Biochemist: This site on a Flavobacteriia peptidyl-prolyl cis-trans isomerase mixes aromatic and aliphatic side chains with several acidic ones. How does a nanobody cover the greasy surface while accommodating charges that prefer water?

The target is: MKNSLVLILLLVMFSCVNNKPRRPIAPKPSTTIFSYTTKELKKLNKVEDDKIKVLIENDSTRTYIKSQYGFWYTYEKQVNEELATPKESDVVEIKYNIKDLKDNLIYSEQELGLLTYKVDKEDFISGLQRGIKLMKTGETITFVLPSYTAFGITGDGNKIGINTSIKSTVTLLNIK

The starting nanobody is: EVQLVESGGGLVQAGGSLRLSCVASGITFSLLNMAWYRQPPGNERDWVATIVLGLTSYADSVKGRFTVSRDNAKNTLYLQMNSLEPEDTATYYCWDGAKKIWGQGTLVTVSS

The predicted pose of the binder on its target:
């Protein structure tokens, strides 16, 4: 679930040297590989969770639900019928955006387009992989994702930075 | 209007490598939701790899051998194909999931 942590820990030890990774991009020559202990990681996650809890408590216009997976969500449009939710290997079509916690748009629905996604068989934003499985066709849910359920300590290599919490409003259009 | 043009296909021996390119023409875009598919002769089009927001996914048959990447400055999506097998013979297509646009395809033939 915390793909970015594992990646960083695996890069661990030894930029000493010598090596290789092909690494990308614009790091400095003396880059220290940053590693977290389990205890430090839990502390960082708690700080992020506490910030989200404050934001949620100050939002009197919505009712938020804490999931068992570490993210919160609120219904923008709820379907009350007893309908199936996505299961492993189902192919779903969604539309979605990505915003910061202040609701500023990072990626619009238009930019992202419709996503066709095979549940549990393709990699995607880990919090949304789990969140989509809560949805009935026709529902629209806003997810509030701590970084460890989103892009983690690496970001997306574009507009989403390291350790960034995001919101995503997702509509489940159909289960194929 | 945006068009996708694949290139880099050809004939290659088993065990060899090819790099496919998919160039997007038209207005600049960030290649946020892109995929590669392939259609073996006489068969349906099969998913190969996807890149969405920098997150990559691969079909089991190509994991570890194929790598998808992008260069937004050149509006180009790449598929690096290593350790090619005859079963990789197909016409390869790029797909822009945001705009719902297919490319024209490029043929890859892997001989034994």
């Amino acid at each position: 679930m915390k793909n970015s942590l594992v990646l960083i820990l695996l890069l661990v030890m030894f930029s000493c040297v010598n090596n290789k990774p092909r690494r990308p991009i614009a790091p400095k020559p003396s880059t220290t590989i940053f590693s977290y202990t389990t205890k430090e990681l839990k502390k960082l996650n708690k700080v992020e969770d506490d910030k989200i809890k404050v934001l949620i408590e100050n939002d009197s216009t919505r009712t938020y639900i804490k999931s068992q997976y570490g993210f919160w969500y609120t219904y923008e449009k709820q379907v009350n019928e007893e309908l199936a939710t996505p299961k492993e290997s189902d192919v779903v079509e969604i539309k979605y955006n990505i915003k910061d916690l202040k609701d500023n748009l990072i990626y619009s629905e238009q930019e992202l387009g419709l996503l066709t996604y095979k549940v549990d068989k393709e990699d995607f934003i880990s919090g949304l992989q789990r969140g989509i499985k809560l949805m009935k066709t026709g529902e629209t849910i806003t997810f509030v994702l701590p970084s460890y359920t989103a892009f983690g300590i690496t970001g997306d290599g574009n507009k989403i930075g390291i350790n960034t919490s995001i919101k995503s409003t997702v509509t489940l259009l159909n289960i194929k | 209007e945006v068009q996708l043009v694949e290139s880099g296909g050809g004939l290659v021996q088993a065990g060899g490598s090819l790099r496919l390119s998919c160039v997007a023409s038209g207005i600049t875009f960030s290649l946020l939701n892109m995929a590669w598919y392939r259609q073996p002769p006489g068969n349906e089009r099969d998913w190969v790899a996807t890149i969405v927001l920098g997150l990559t996914s691969y079909a089991d048959s190509v994991k570890g051998r194929f790598t998808v990447s992008r260069d937004n400055a050149k509006n180009t999506l790449y598929l690096q194909m290593n350790s090619l097998e005859p079963e990789d013979t197909a016409t390869y297509y790029c797909w822009d999931g945001a705009k719902k646009i297919w490319g024209q395809g490029t043929l890859v033939t892997v001989s034994s």

Structural biologist: All structures and binding changes here are computed, not measured, and reflect how a model rates each variant's interface. Initially, the binder's Leu32 in CDR1 and Val52, Leu53 and Leu55 in CDR2 cover the target's Tyr107, Leu112, Phe124, Ile125 and Phe151. Binder Asn33 and Ser57 hydrogen-bond to the target backbone.

Biochemist: What happens with Thr56Ile in CDR2 plus Gly97Glu in CDR3?

Structural biologist: That candidate comes out far behind in the prediction. Originally, Thr56 only grazes target Asp123, and Gly97 target Leu114. The variant has no reliable placement, and neither substitution can be blamed alone.

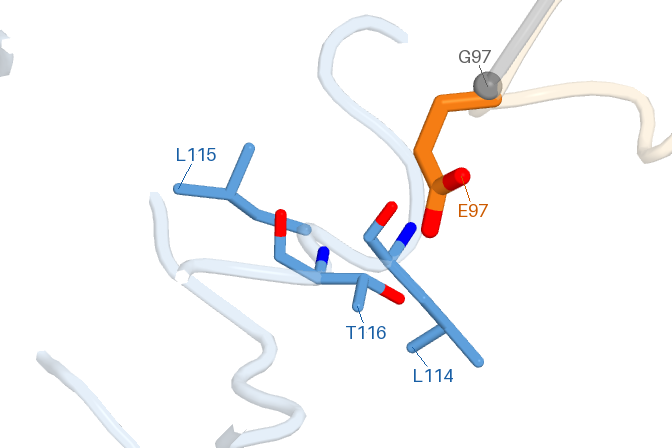
Gly97Glu overlaid on the earlier pose, with the old residue gray, the new one orange, and target Leu114, Leu115 and Thr116 blue. Throughout, dashed lines are the polar contacts of just the one model drawn; only those that persist from model to model count as bonds in the text.

Biochemist: And Leu55Ile in CDR2?

Structural biologist: Predicted affinity is essentially unchanged, so the parent sequence stays. Isoleucine keeps leucine's contacts with target Phe124, Ile125 and Phe151 and adds Asp123. Either hydrophobic shape seems acceptable.

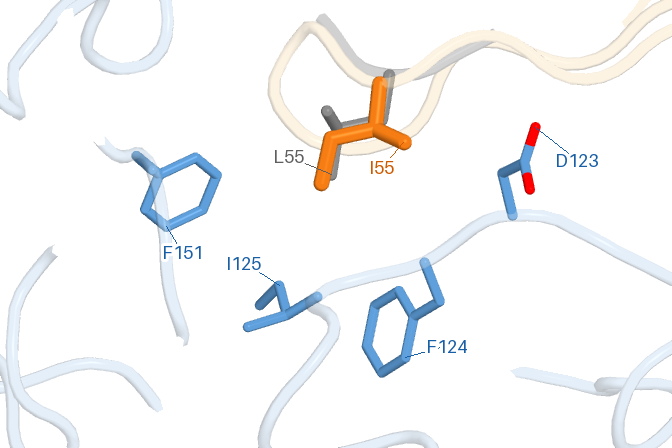
Leu55Ile beside target Asp123, Phe124, Ile125 and Phe151.

Biochemist: What about Leu55Ile together with Leu32Pro in CDR1?

Structural biologist: The pair is expected to enhance affinity, and both enter the parent sequence. Pro32 keeps target Glu111 and Leu112 but loses Tyr107 in this model. Ile55 again adds Asp123, while binder Leu53 gains target Ile98. Since Leu55Ile alone is neutral, proline probably makes the difference, perhaps by restricting the loop's backbone.

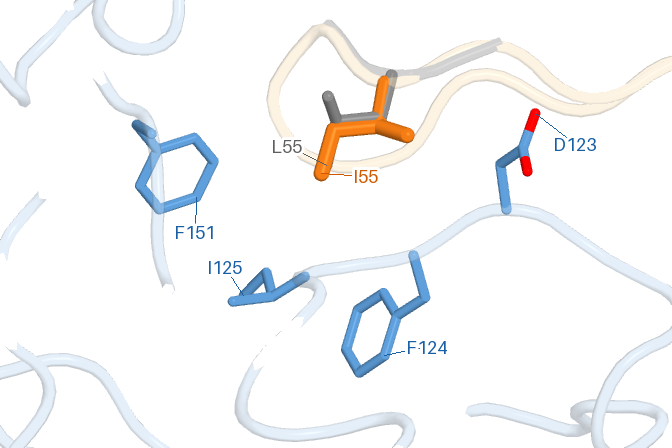
Leu55Ile in the paired candidate, with target Asp123, Phe124, Ile125 and Phe151.

Biochemist: How does Ala98Val in CDR3 fare?

Structural biologist: It comes out about level in the prediction and is not kept. Like alanine, valine merely brushes the target from Gln110 to Gly113, so the extra carbons apparently add little. Binder Pro32 also loses its contact with target Glu111.

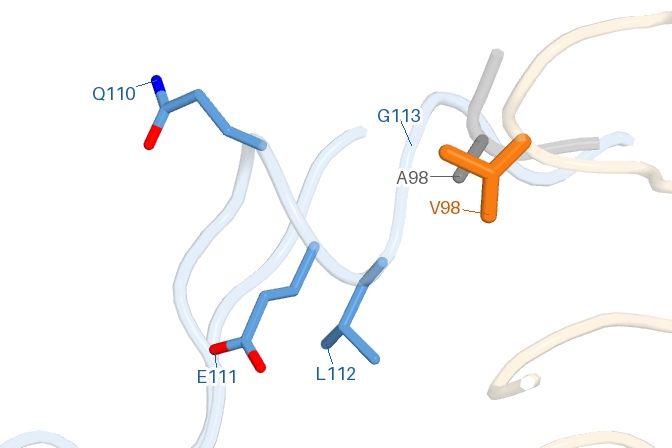
Ala98Val alongside target Gln110, Glu111, Leu112 and Gly113.

Biochemist: And Gly97Lys next door?

Structural biologist: Predicted affinity decreases, so glycine stays. Glycine skims target Gly113 and Leu114, whereas lysine stretches along Leu114, Leu115, Thr116 and Glu122 without engaging any firmly. It may sacrifice glycine's backbone freedom for little return.

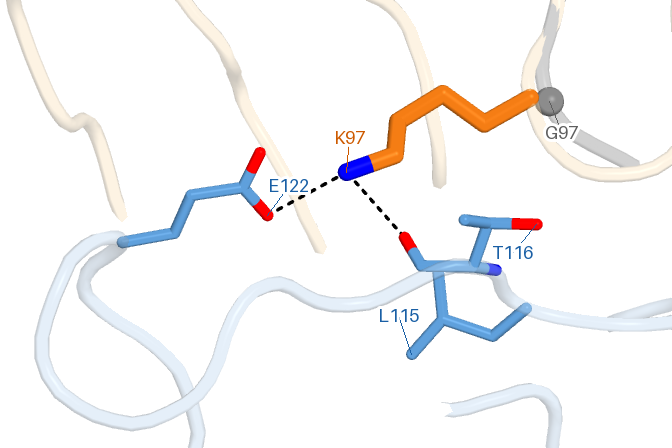
Gly97Lys near target Leu115, Thr116 and Glu122, with the old binder overlaid on the new pose.

Biochemist: What does Ala98Lys do?

Structural biologist: It is expected to reduce affinity sharply and is dropped. Alanine's light contact with the target's Gln110 to Gly113 stretch gives way to an uncertain binding arrangement. Since valine is tolerated, lysine's length or charge may be the difficulty, despite the nearby Glu111.

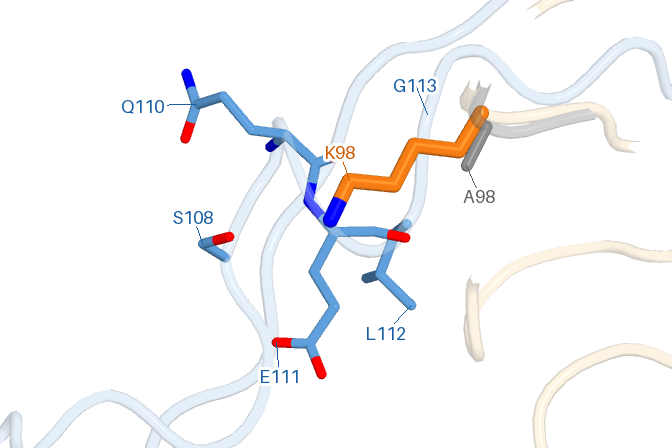
Ala98Lys superimposed on the earlier pose, near target Ser108 and Gln110 to Gly113.

Biochemist: How about Phe29Asp in CDR1?

Structural biologist: This comes out ahead in the prediction and joins the parent sequence. Phenylalanine has no consistent target partner, while aspartate rests against target Glu111. Two neighboring carboxylates should repel, so that contact does not explain the gain.

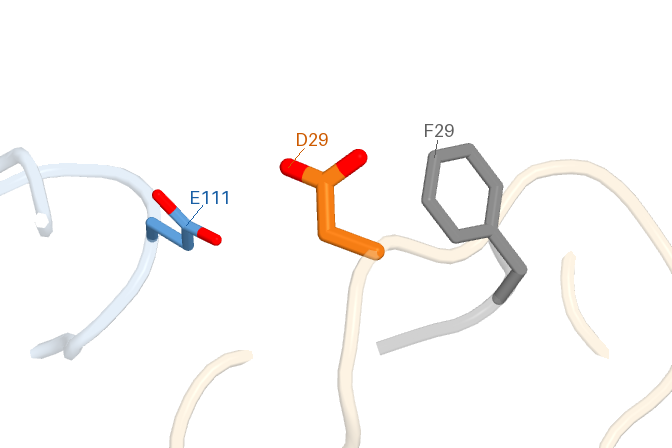
Phe29Asp beside target Glu111.

Biochemist: And Gly54Tyr in CDR2?

Structural biologist: Predicted affinity decreases steeply, and glycine remains. Glycine lightly touches target Asp156, whereas tyrosine leans on target Asn158. Meanwhile binder Asp29 leaves target Glu111, and binder Leu53 loses target Tyr96. The bulky ring may shift how the loops sit.

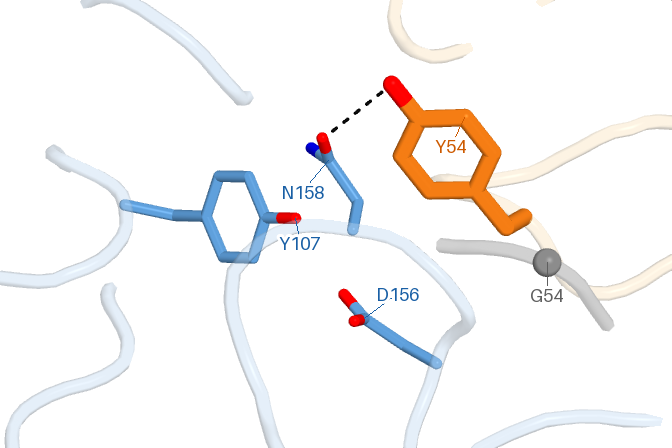
Gly54Tyr with target Tyr107, Asp156 and Asn158.

Biochemist: What follows from Asn33Leu in CDR1?

Structural biologist: The candidate falls far behind in the prediction and is set aside. In the parent sequence, asparagine only brushes target Leu112 and Leu114, yet with leucine no convincing complex emerges. Asparagine hydrogen-bonds to the Leu114 backbone in the starting model, so its polar amide may matter here.

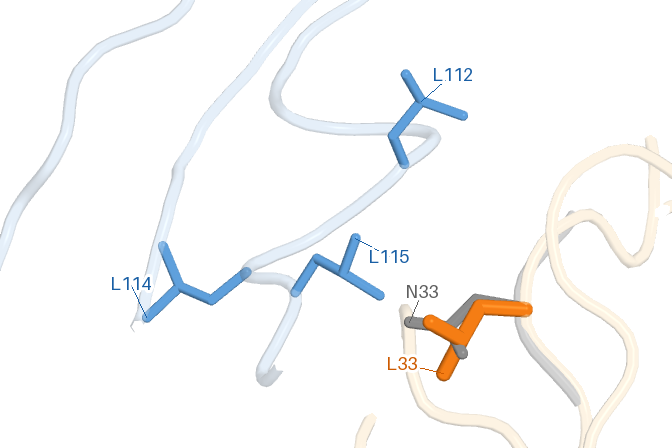
Asn33Leu overlaid on the earlier pose, with target Leu112, Leu114 and Leu115.

Biochemist: And Leu53Phe in CDR2?

Structural biologist: That is expected to reduce affinity greatly, so leucine stays. It nestles among target Tyr96, Ile98, Tyr107, Leu112 and Phe151, while the phenylalanine variant cannot be placed reliably. A larger, rigid ring probably fits this hydrophobic pocket poorly.

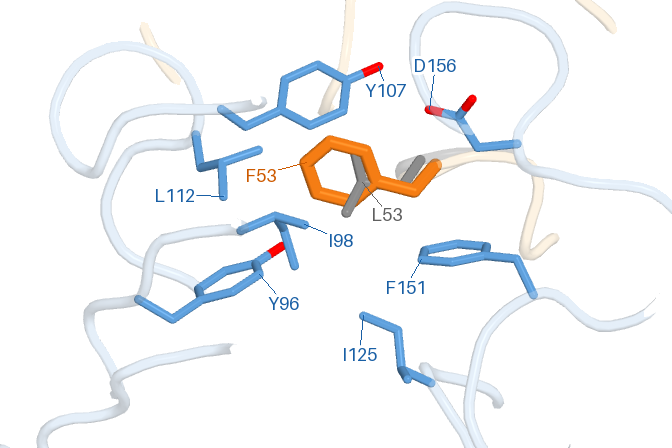
Leu53Phe on the earlier pose, amid target residues including Tyr96, Ile98, Tyr107, Leu112 and Phe151.

Biochemist: What about the adjacent Val52Leu?

Structural biologist: Predicted affinity increases, and Leu52 is carried forward. Both side chains lie against target Phe124, but other contacts move. Binder Ser30 gains a backbone hydrogen bond with target Glu111, and binder Ala98 settles against target Leu112. Binder Leu53 and Ile55 lose target Tyr96 and Phe151, respectively. The longer side chain may reseat the nanobody favorably.

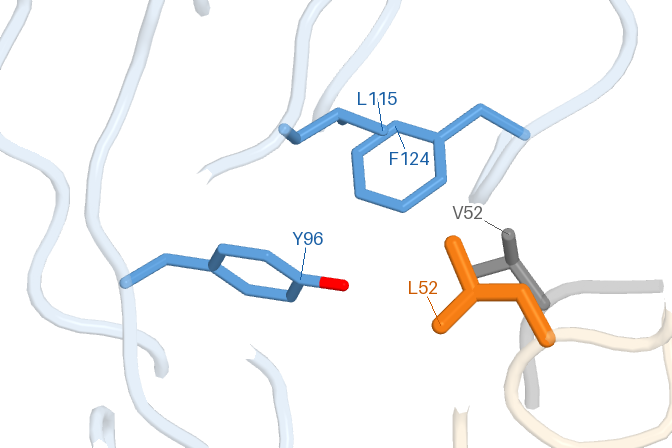
Val52Leu with target Tyr96, Leu115 and Phe124.

Biochemist: How does Ser30Lys in CDR1 compare?

Structural biologist: It comes out far behind in the prediction and is not adopted. Serine hydrogen-bonds with target Glu111, including through backbone. Lysine instead lies against target Asn158, and binder Asp29 loses its packing with Glu111. Losing those hydrogen bonds plausibly accounts for the cost.

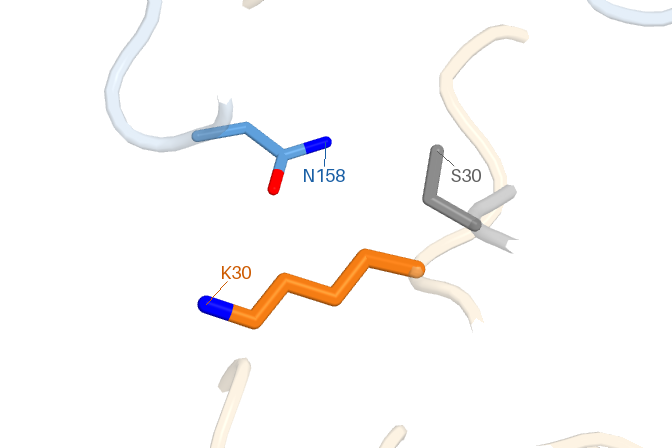
Ser30Lys near target Asn158, with the old binder superimposed on the new pose.

Biochemist: And Leu53Phe, now with Leu52 beside it?

Structural biologist: Again predicted affinity decreases sharply, leaving the parent sequence unchanged. Leucine contacts target Ile98, Tyr107, Leu112 and Phe151, while phenylalanine yields no dependable arrangement. The new neighbor apparently does not make room for the ring.

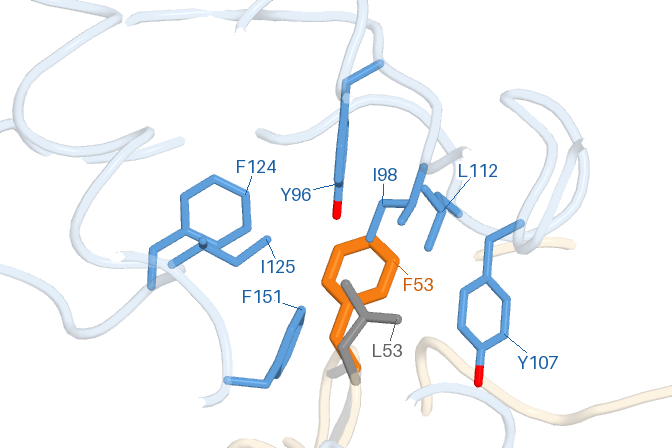
Leu53Phe overlaid on the earlier pose, with target residues including Ile98, Tyr107, Leu112, Phe124 and Phe151.

Biochemist: What about Pro32Leu with Ala98Lys?

Structural biologist: Together they are expected to reduce affinity greatly, and neither is kept. Pro32 and Ala98 both now rest against target Glu111 and Leu112, with proline also reaching Tyr107. The variant's placement is unresolved. Ala98Lys could suffice, given its earlier result, but this candidate cannot separate the effects.

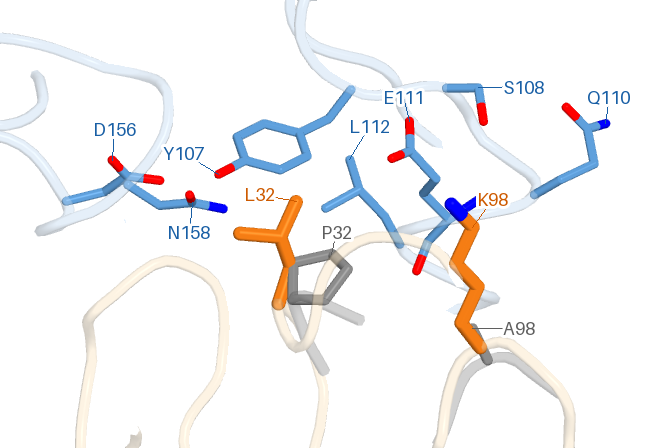
Pro32Leu and Ala98Lys on the earlier pose, near target residues including Tyr107, Glu111 and Leu112.

Biochemist: And Asp29Glu with Asn33Asp, both in CDR1?

Structural biologist: This pair lands far behind in the prediction and is discarded. In the parent sequence, Asp29 touches target Glu111 and Asn33 hydrogen-bonds to the target's Leu112 backbone. The variant finds no trustworthy fit. Aspartate lacks asparagine's side-chain hydrogen-bond donor, and glutamate might worsen repulsion, but either substitution could be responsible.

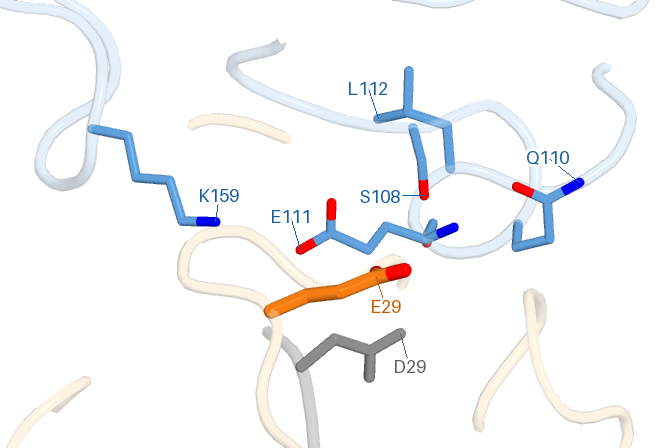
Asp29Glu overlaid on the earlier pose, with target Ser108, Gln110, Glu111, Leu112 and Lys159.

Biochemist: Which design is best overall?

Structural biologist: The one carrying Phe29Asp, Leu32Pro, Val52Leu and Leu55Ile. It comes out far ahead of the start in the prediction, with a confidently modelled interface.

Its sequence is: EVQLVESGGGLVQAGGSLRLSCVASGITDSLPNMAWYRQPPGNERDWVATILLGITSYADSVKGRFTVSRDNAKNTLYLQMNSLEPEDTATYYCWDGAKKIWGQGTLVTVSS

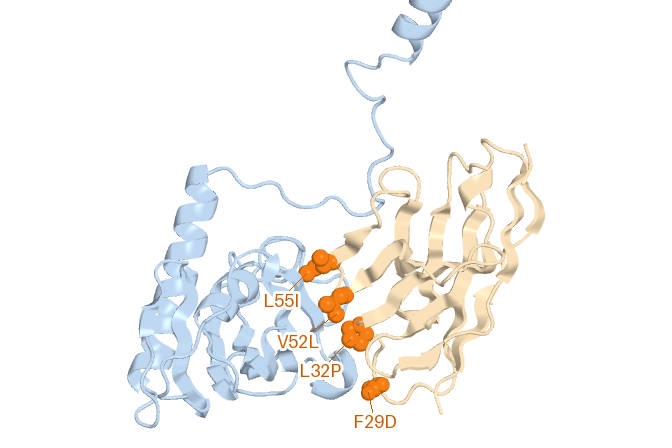
The final complex, with the target pale blue, the binder pale orange, and side chains that differ from the start as orange spheres.

Biochemist: So what does this target want from a binder?

Structural biologist: The predictions favor aliphatic CDR2 side chains of the appropriate size: Leu52 against target Phe124, leucine or isoleucine at binder position 55, and Leu53 in the pocket formed by target Ile98, Tyr107, Leu112 and Phe151.

Around that core, they favor compact binder residues. Pro32 and Ala98 sit against target Glu111 and Leu112, while Ser30 and Asn33 supply hydrogen bonds to that same pair. Framework Asn72 adds one to the target's Gly157 backbone. Aspartate is preferred over phenylalanine at binder position 29, for unclear reasons.

In the binder, they disfavor phenylalanine at 53, tyrosine at 54, leucine at 33, and lysine at 30, 97 or 98. Despite the site's acidic residues, close fit and hydrogen bonding appear to matter more than added positive charge.